# Designing an antibody against a Thorarchaeota DUF3194 protein

The target is a DUF3194 domain-containing protein from Candidatus Thorarchaeota.

Target sequence: MREMNPILSIGLPELSEEVIEQLTEECEAQVSKFILKKIPEKSIDTLFVSCTLELQDSQLDLDVQLEITQLFDTGHSLEDLLQEATNFGVEWLENQLTEMKNK

Starting antibody Fv, numbered sequentially along each chain: VH: EVQLQESGPSLVKPSQTLSLTCSVTGVSVTRGYLNWIRKFPGNKFEYMGYINRVGYTYYNPSLKSRISFTRDTSKNQFYLKLNSVTTEDTATYYCAIRRRFIWGAGTTVTVSS VL: DVVMTQSPVSLPVSLGDQASISCRSSQSLLHSNGNNYLHWFLQKPGQSPKLLIYKASRRSSGVPDRFSGSGSGTDFTFKISRVEAEDLGVYFCFQSLGARITFGGGTKLEIK

Backbone model:
Amino acid sequence: MREMNPILSIGLPELSEEVIEQLTEECEAQVSKFILKKIPEKSIDTLFVSCTLELQDSQLDLDVQLEITQLFDTGHSLEDLLQEATNFGVEWLENQLTEMKNK
Amino acid sequence: EVQLQESGPSLVKPSQTLSLTCSVTGVSVTRGYLNWIRKFPGNKFEYMGYINRVGYTYYNPSLKSRISFTRDTSKNQFYLKLNSVTTEDTATYYCAIRRRFIWGAGTTVTVSS
Amino acid sequence: DVVMTQSPVSLPVSLGDQASISCRSSQSLLHSNGNNYLHWFLQKPGQSPKLLIYKASRRSSGVPDRFSGSGSGTDFTFKISRVEAEDLGVYFCFQSLGARITFGGGTKLEIK
């Protein structure tokens, strides 16, 4: 028998623990790639990205943990980059969920 | 069904390079954060670093000048290279998948003359 | 570095007793999302580490109800409500808030 949670799935695809893990892992990769395109990799001392995803009342909240430090100044605002990378991750996830709904 | 298995020499002489292999089954070596972690005598763990899905590597600053990670997707293997070892590098070495807390059984390496 | 201080170093107990282990971090492990990135694992002799509690209080899959975790910020507690013989081993806390994971020094659970 299939599990029935139609109210919790309104507006969202059905999400299993495995799908959530795959989405957050890929989101981490996409955010990492975004950052690596924006600042020289040779300048990076630390790059860490961790994505967490919570489903509450049919709403997904993506939270992105970021740590970026540089060995030398490249003229980039790391604060702005962190915000841009976070926004990119949220948009990427929303696009993925939209594609899953259309299946 | 995801399994990690470490392999390599059990004895390495000081000043040599330690090379270890992590064989990964049940998942691609490009999935998640792959890590090396070591346990010294006396139950002290040290995080050595990771390689992420896109190939970026992070190394613990204490090891940064001596350590490198690589992987081979055709063999589904993840590698540790640690240069210029000393007796202080004697430890049990583990590879792990960070997101799911999946560790290998570990391989013990002794650095001794 | 986030320093993890774990106590006690050794914890002798009788079977059926409650066991309690403390872990303190030098920095807050509480993320803005409301989660504490503090976790507990067990390593038995000759075995790979096994995750027991993640994000301070969440039980890993297949972990019995007698294991629990609590705390927030810098102070965390791990408990076993009724110690069983298979619980022998060394318990560790660790944090994963940033790129570098750091570990507590371990607590050896010994059955008397």

All structures and outcomes here are a model's predictions, plausible but untested by experiment.

## Facing the acidic helix

Binding-wise, the heavy-chain G32R mutant is predicted to be impaired. Gly32 hydrogen-bonds through its backbone to the target's Glu25, and arginine trades that bond for a salt bridge with Glu21. Nearby, heavy-chain Arg53 swaps the target's Glu26 for Glu28, suggesting that the added side chain disturbs the fit along the helix.

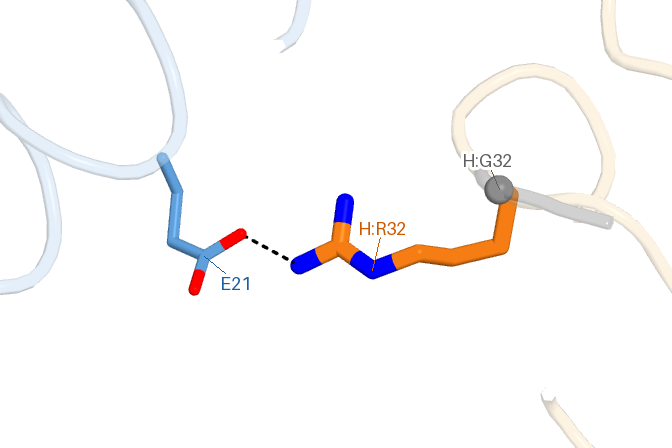
Heavy-chain G32R near Glu21, with the old side chain gray, the new one orange and target residues blue. These views use one predicted model apiece and draw its polar contacts as dashes; a bond that most other predictions lack is treated as absent in the text.

For heavy-chain R99W, the expected outcome is looser binding than the best design so far. Arg99 hydrogen-bonds to the target's Thr24 and pairs with Glu28. Tryptophan gives up both to lie against Thr52, and the pose shifts. A bulky, neutral ring seems a poor substitute in this acidic spot.

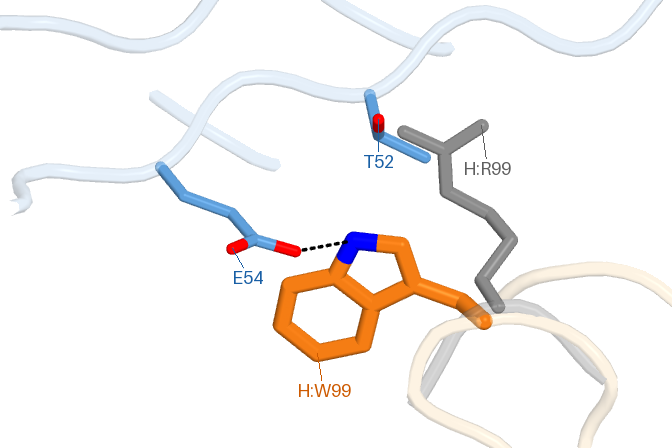
Heavy-chain R99W with the target's Thr52 and Glu54.

## Around the Phe48 strand

Predicted binding after heavy-chain Y56F + light-chain N35W is worse than that of the best design so far. Phe56 keeps tyrosine's contacts with the target's Ile44 and Leu47 and adds Leu36 and Glu41. Trp35 reaches the target's Asp63, where asparagine had no steady partner. Some helix contacts disappear, however, and neither edit can be blamed alone.

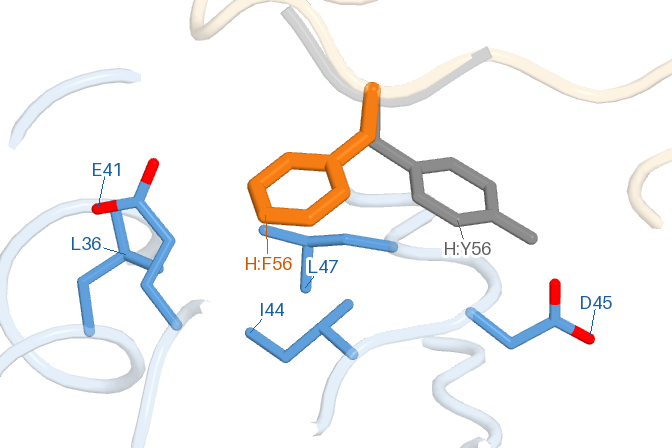
Heavy-chain Y56F among the target's Leu36, Glu41, Ile44 and Leu47.

Heavy-chain Y56H + R99E is predicted to make a looser binder. His56 still rests on the target's Ile44 and Leu47, adding Thr46. Glu99, though, puts a negative charge beside the target's Glu28, where arginine formed a salt bridge. Repulsion is the natural suspect.

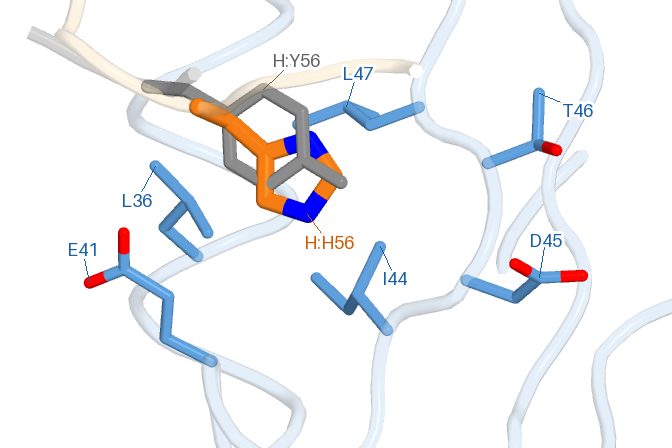
Heavy-chain Y56H near the target's Ile44, Thr46 and Leu47.

In binding terms, heavy-chain G32Y + R98I is expected to be a step down. Tyr32 hydrogen-bonds to the target's Glu21 in place of glycine's backbone bond to Glu25. Ile98 loses arginine's contact with the target's Phe48, perhaps because it is too short to reach the ring.

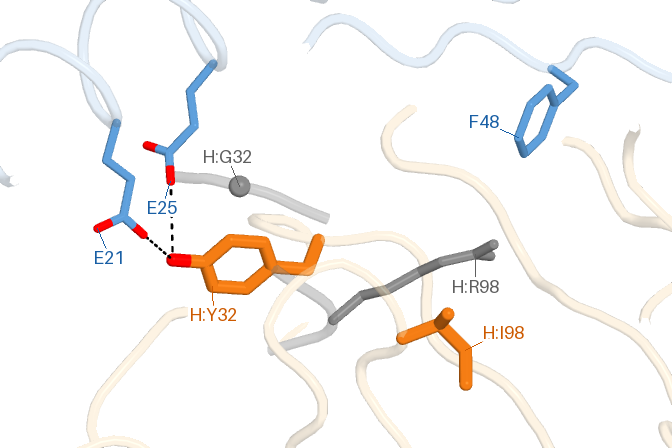
Heavy-chain G32Y + R98I with the target's Glu21, Glu25 and Phe48.

The prediction for light-chain G98P is weaker binding than the best design so far. Glycine only grazes the target's Phe48 and Glu67, and proline grazes just Glu67, so direct contacts explain little. Proline may constrain a loop whose neighboring light-chain residues, Leu97 and Ala99, make backbone bonds to the target.

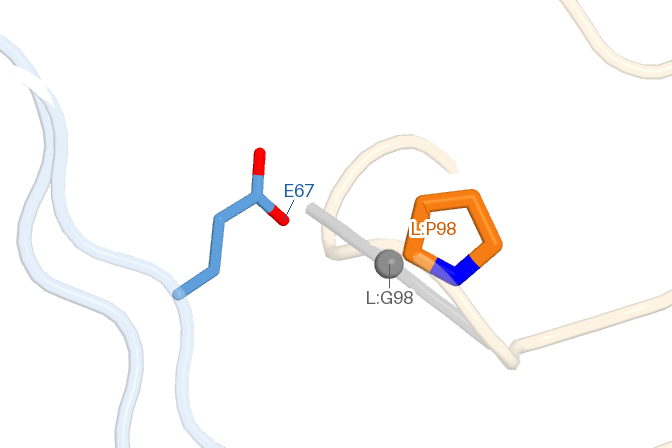
Light-chain G98P beside the target's Glu67.

Modelled binding after heavy-chain Y58Q + R98G is far worse. Tyr58 sits against the target's Thr46, which glutamine hardly reaches, and Gly98 has no side chain to offer Phe48. Heavy-chain Arg99 also loses its hold on the target's Thr24, Glu25 and Glu28, so the damage extends to the helix.

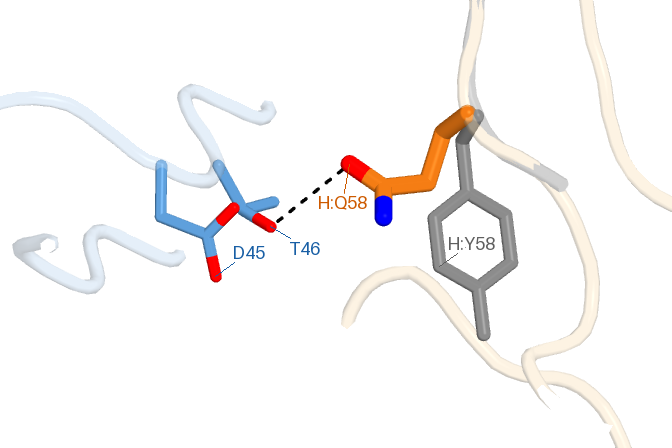
Heavy-chain Y58Q with the target's Asp45 and Thr46.

Heavy-chain Y56G is expected to loosen binding. Tyrosine covers the target's Ile44 and Leu47, while glycine makes no lasting contact. Since this edit comes alone, it suggests that this hydrophobic patch benefits from a side chain lying over it.

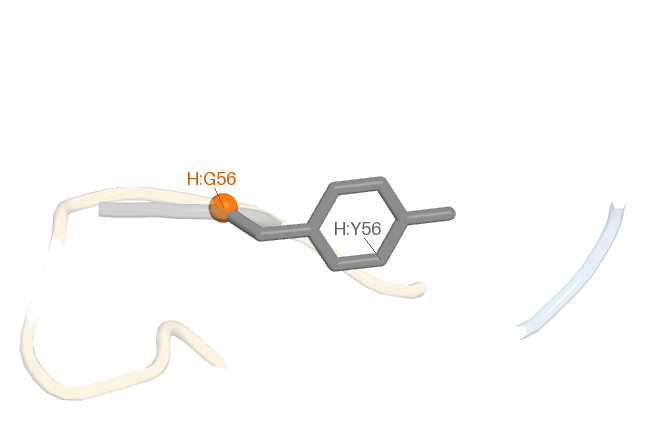
Heavy-chain Y56G, with no target residue close enough to be drawn.

## Between helix and sheet

Binding-wise, the heavy-chain G32Y + light-chain K55N mutant is predicted to be severely impaired. Before the edits, Gly32 bonds to the target's Glu25 and Lys55 brushes Thr52. Afterward, the model cannot place the antibody with confidence, so there are no reliable new contacts to explain the drop.

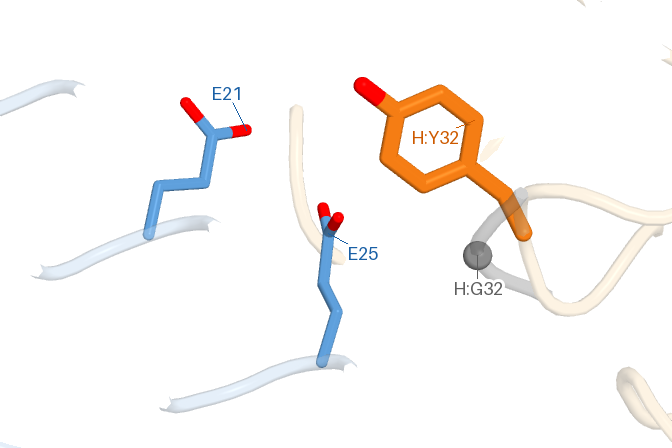
Heavy-chain G32Y with the target's Glu21 and Glu25.

For heavy-chain G32D + Y58R, the computed outcome is much looser binding. Arg58 replaces tyrosine's packing on the target's Thr46 with a hydrogen bond and adds a salt bridge to Asp45. But Asp32 loses the bond to the target's Glu25 and brings negative charge toward an acidic helix, which may outweigh those gains.

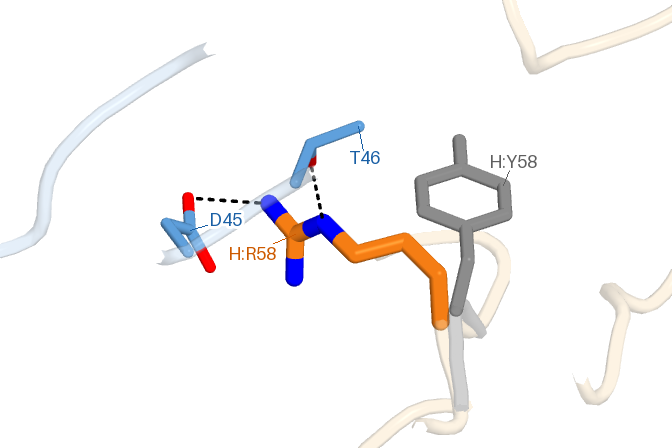
Heavy-chain Y58R with the target's Asp45 and Thr46.

Predicted binding after heavy-chain R99K is better than that of the best design so far. Lysine preserves arginine's hydrogen bond to the target's Thr24 and salt bridge with Glu28. It also bonds to the backbone of Cys51 and touches Thr52. Its compact charged tip seems well suited to linking helix and strand, and the edit is carried forward.

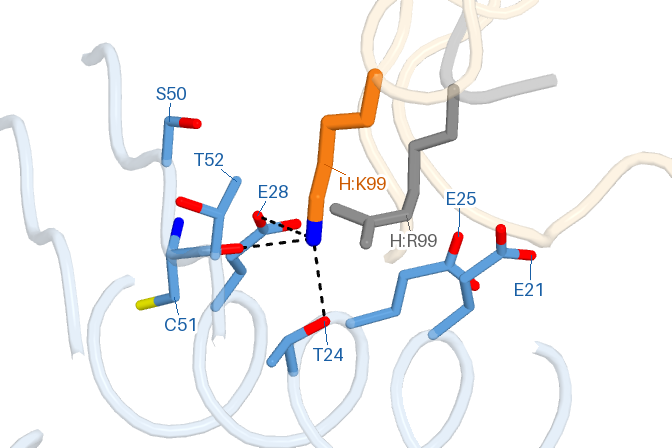
Heavy-chain R99K among the target's Thr24, Glu28, Cys51 and Thr52.

Heavy-chain Y56I + light-chain Y37N is predicted to tighten binding further. In the Lys99 design, Tyr56 touches the target's Ile44, Thr46 and Leu47 and bonds to the backbone there. Isoleucine gives up those bonds and nestles against Leu36, Glu41 and Leu47, a sensible setting for a branched hydrocarbon. On the light chain, Tyr37 bonds to the target's Asp63 and leans on Gln65, whereas Asn37 bonds to Gln65. Both edits stay, and they share the credit.

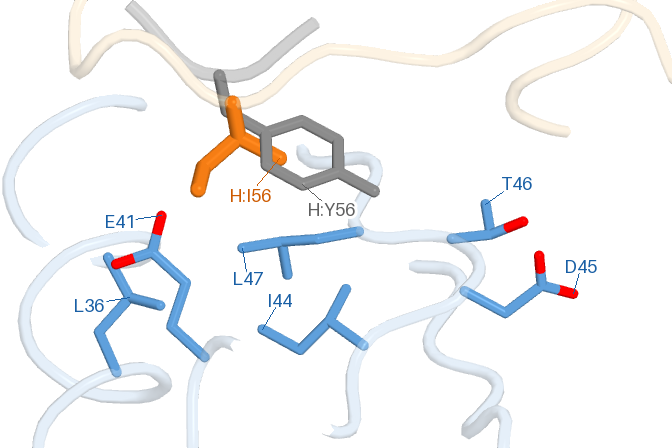
Heavy-chain Y56I with the target's Leu36, Glu41 and Leu47.

For binding, heavy-chain K99L + light-chain S32F is expected to be a large setback. Leu99 touches the target's Glu21 and Glu25 but cannot reproduce lysine's salt bridge to Glu28 or its bond to Cys51. Light-chain position 32 stays peripheral, skimming the target's Glu3 and Met4 as serine and Val64 as phenylalanine. The lost charge is the likelier cause, though untested on its own here.

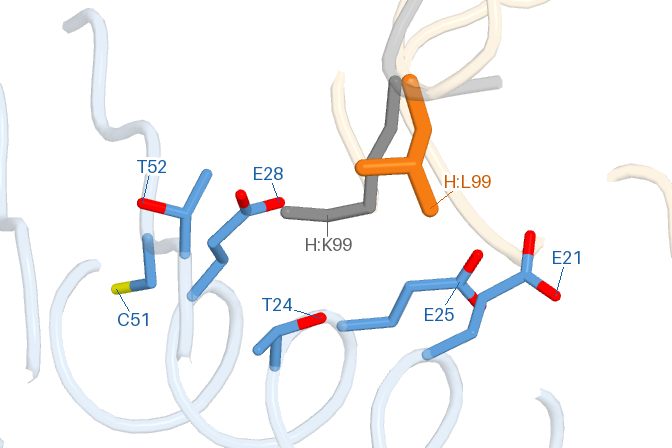
Heavy-chain K99L near the target's Glu21, Glu25, Glu28 and Cys51.

The computed result of heavy-chain K99R + light-chain G98M is looser binding than the best design so far. Arginine keeps lysine's links to the target's Glu28 and Cys51 and adds polar contacts with Thr24 and Glu25. Met98, like glycine, only grazes the target's Glu67. The contacts do not explain the decline, but it agrees with the earlier preferences for heavy-chain Lys99 and light-chain Gly98.

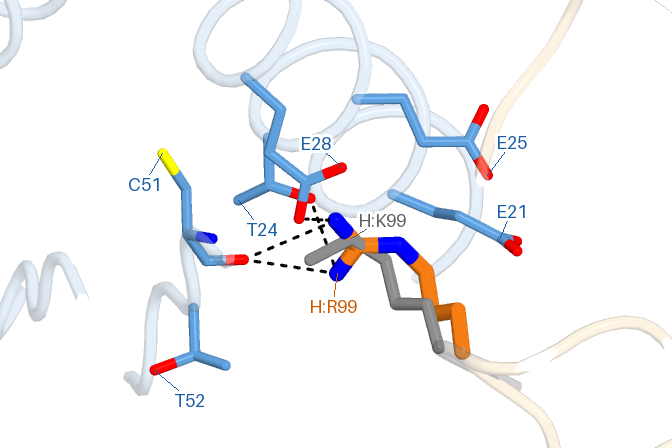
Heavy-chain K99R with the target's Thr24, Glu25, Glu28 and Cys51.

## Across the strands and the rim

Modelled binding after heavy-chain Y50E is far worse. Tyr50 both hydrogen-bonds to the backbone of the target's Leu47 and packs against Phe48. Glutamate loses the bond and scarcely meets the ring. This lone edit suggests that tyrosine's combination of aromatic surface and hydroxyl matters here.

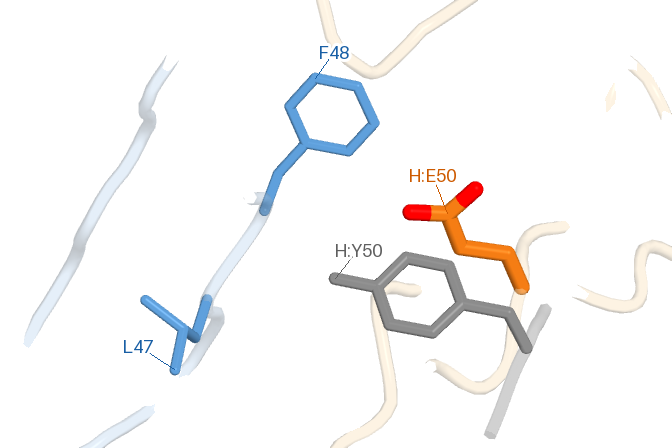
Heavy-chain Y50E beside the target's Leu47 and Phe48.

Heavy-chain R98Y + light-chain S32Y is expected to make a much looser binder. Despite its ring, Tyr98 fails to keep arginine's contact with the target's Phe48. Light-chain Tyr32 merely brushes the target's Val64 instead of Glu3 and Met4. Heavy-chain Arg31 also lets go of the target's Glu21, hinting at a wider disturbance.

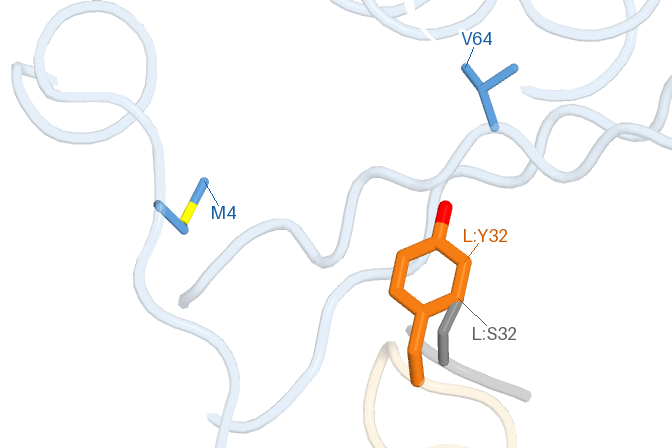
Light-chain S32Y near the target's Met4 and Val64.

Binding-wise, the light-chain N35F mutant is predicted to be about unchanged. Asn35, which by now hydrogen-bonds to the target's Asp63, gives way to a ring that just skims Asp61. That bond appears dispensable, but with no gain to show, the design keeps asparagine.

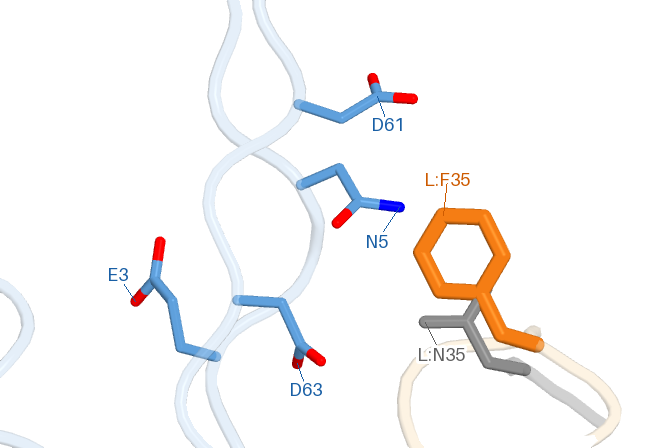
Light-chain N35F near the target's Asp61 and Asp63.

For heavy-chain V54I + light-chain H31Y, the predicted outcome is tighter binding than the best design so far. Isoleucine keeps valine's contacts with the target's Ala29 and Lys33 and, being one carbon larger, also reaches Ser32. Tyr31 rests on the target's Gln65 as histidine did and adds a hydrogen bond to the backbone of Leu66. Either edit could drive the gain, and both are kept.

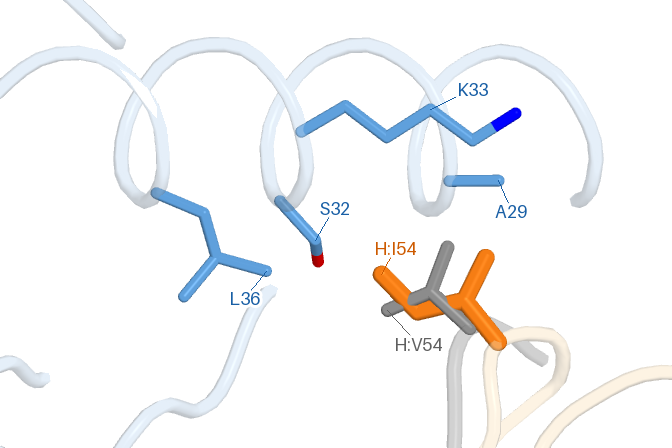
Heavy-chain V54I against the target's Ala29, Ser32 and Lys33.

## The whole interface

The best design overall carries heavy-chain V54I + Y56I + R99K and light-chain H31Y + Y37N. It is predicted to bind far better than the starting antibody, with a confidently modelled interface.

Final sequence: VH: EVQLQESGPSLVKPSQTLSLTCSVTGVSVTRGYLNWIRKFPGNKFEYMGYINRIGITYYNPSLKSRISFTRDTSKNQFYLKLNSVTTEDTATYYCAIRKRFIWGAGTTVTVSS VL: DVVMTQSPVSLPVSLGDQASISCRSSQSLLYSNGNNNLHWFLQKPGQSPKLLIYKASRRSSGVPDRFSGSGSGTDFTFKISRVEAEDLGVYFCFQSLGARITFGGGTKLEIK

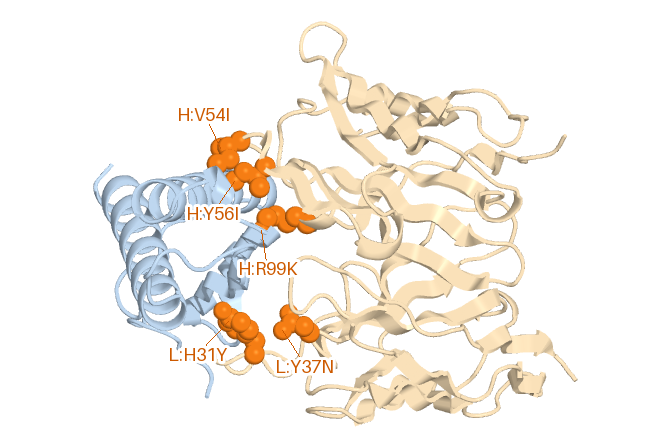
The final complex, with the target pale blue, the binder pale orange and side chains that differ from the start as orange spheres.

Along the target's acidic helix, the predictions favor positive charge in particular places. Heavy-chain Arg31, Arg53 and Arg100 pair with the glutamates from Glu18 to Glu26, while Lys99 ties the target's Thr24 and Glu28 to the Cys51 backbone. Lysine beats arginine at that position, and every mutant with a neutral or acidic residue there fares worse. Heavy-chain position 32 does best as glycine, since every replacement with a usable pose loses the backbone bond to the target's Glu25.

Around the target's Phe48, the model favors keeping heavy-chain Tyr33, Tyr50 and Arg98, with the tyrosines also bonding to the strand's backbone. Isoleucines at heavy-chain positions 54 and 56 cover the adjoining surface from the target's Ala29 to Leu36 and Leu47, though each was tested only alongside another edit.

On the light chain, the favored design offers hydrogen bonds to the target's Gln65 to Glu67, through the Tyr31 and Asn37 side chains and the Leu97 and Ala99 backbone, while Lys55 and Arg58 pair with the target's Glu54. The predictions argue against replacing light-chain Gly98, putting acidic residues by the helix or Phe48, and adding large rings at light-chain positions 32 and 35, where they bring no benefit.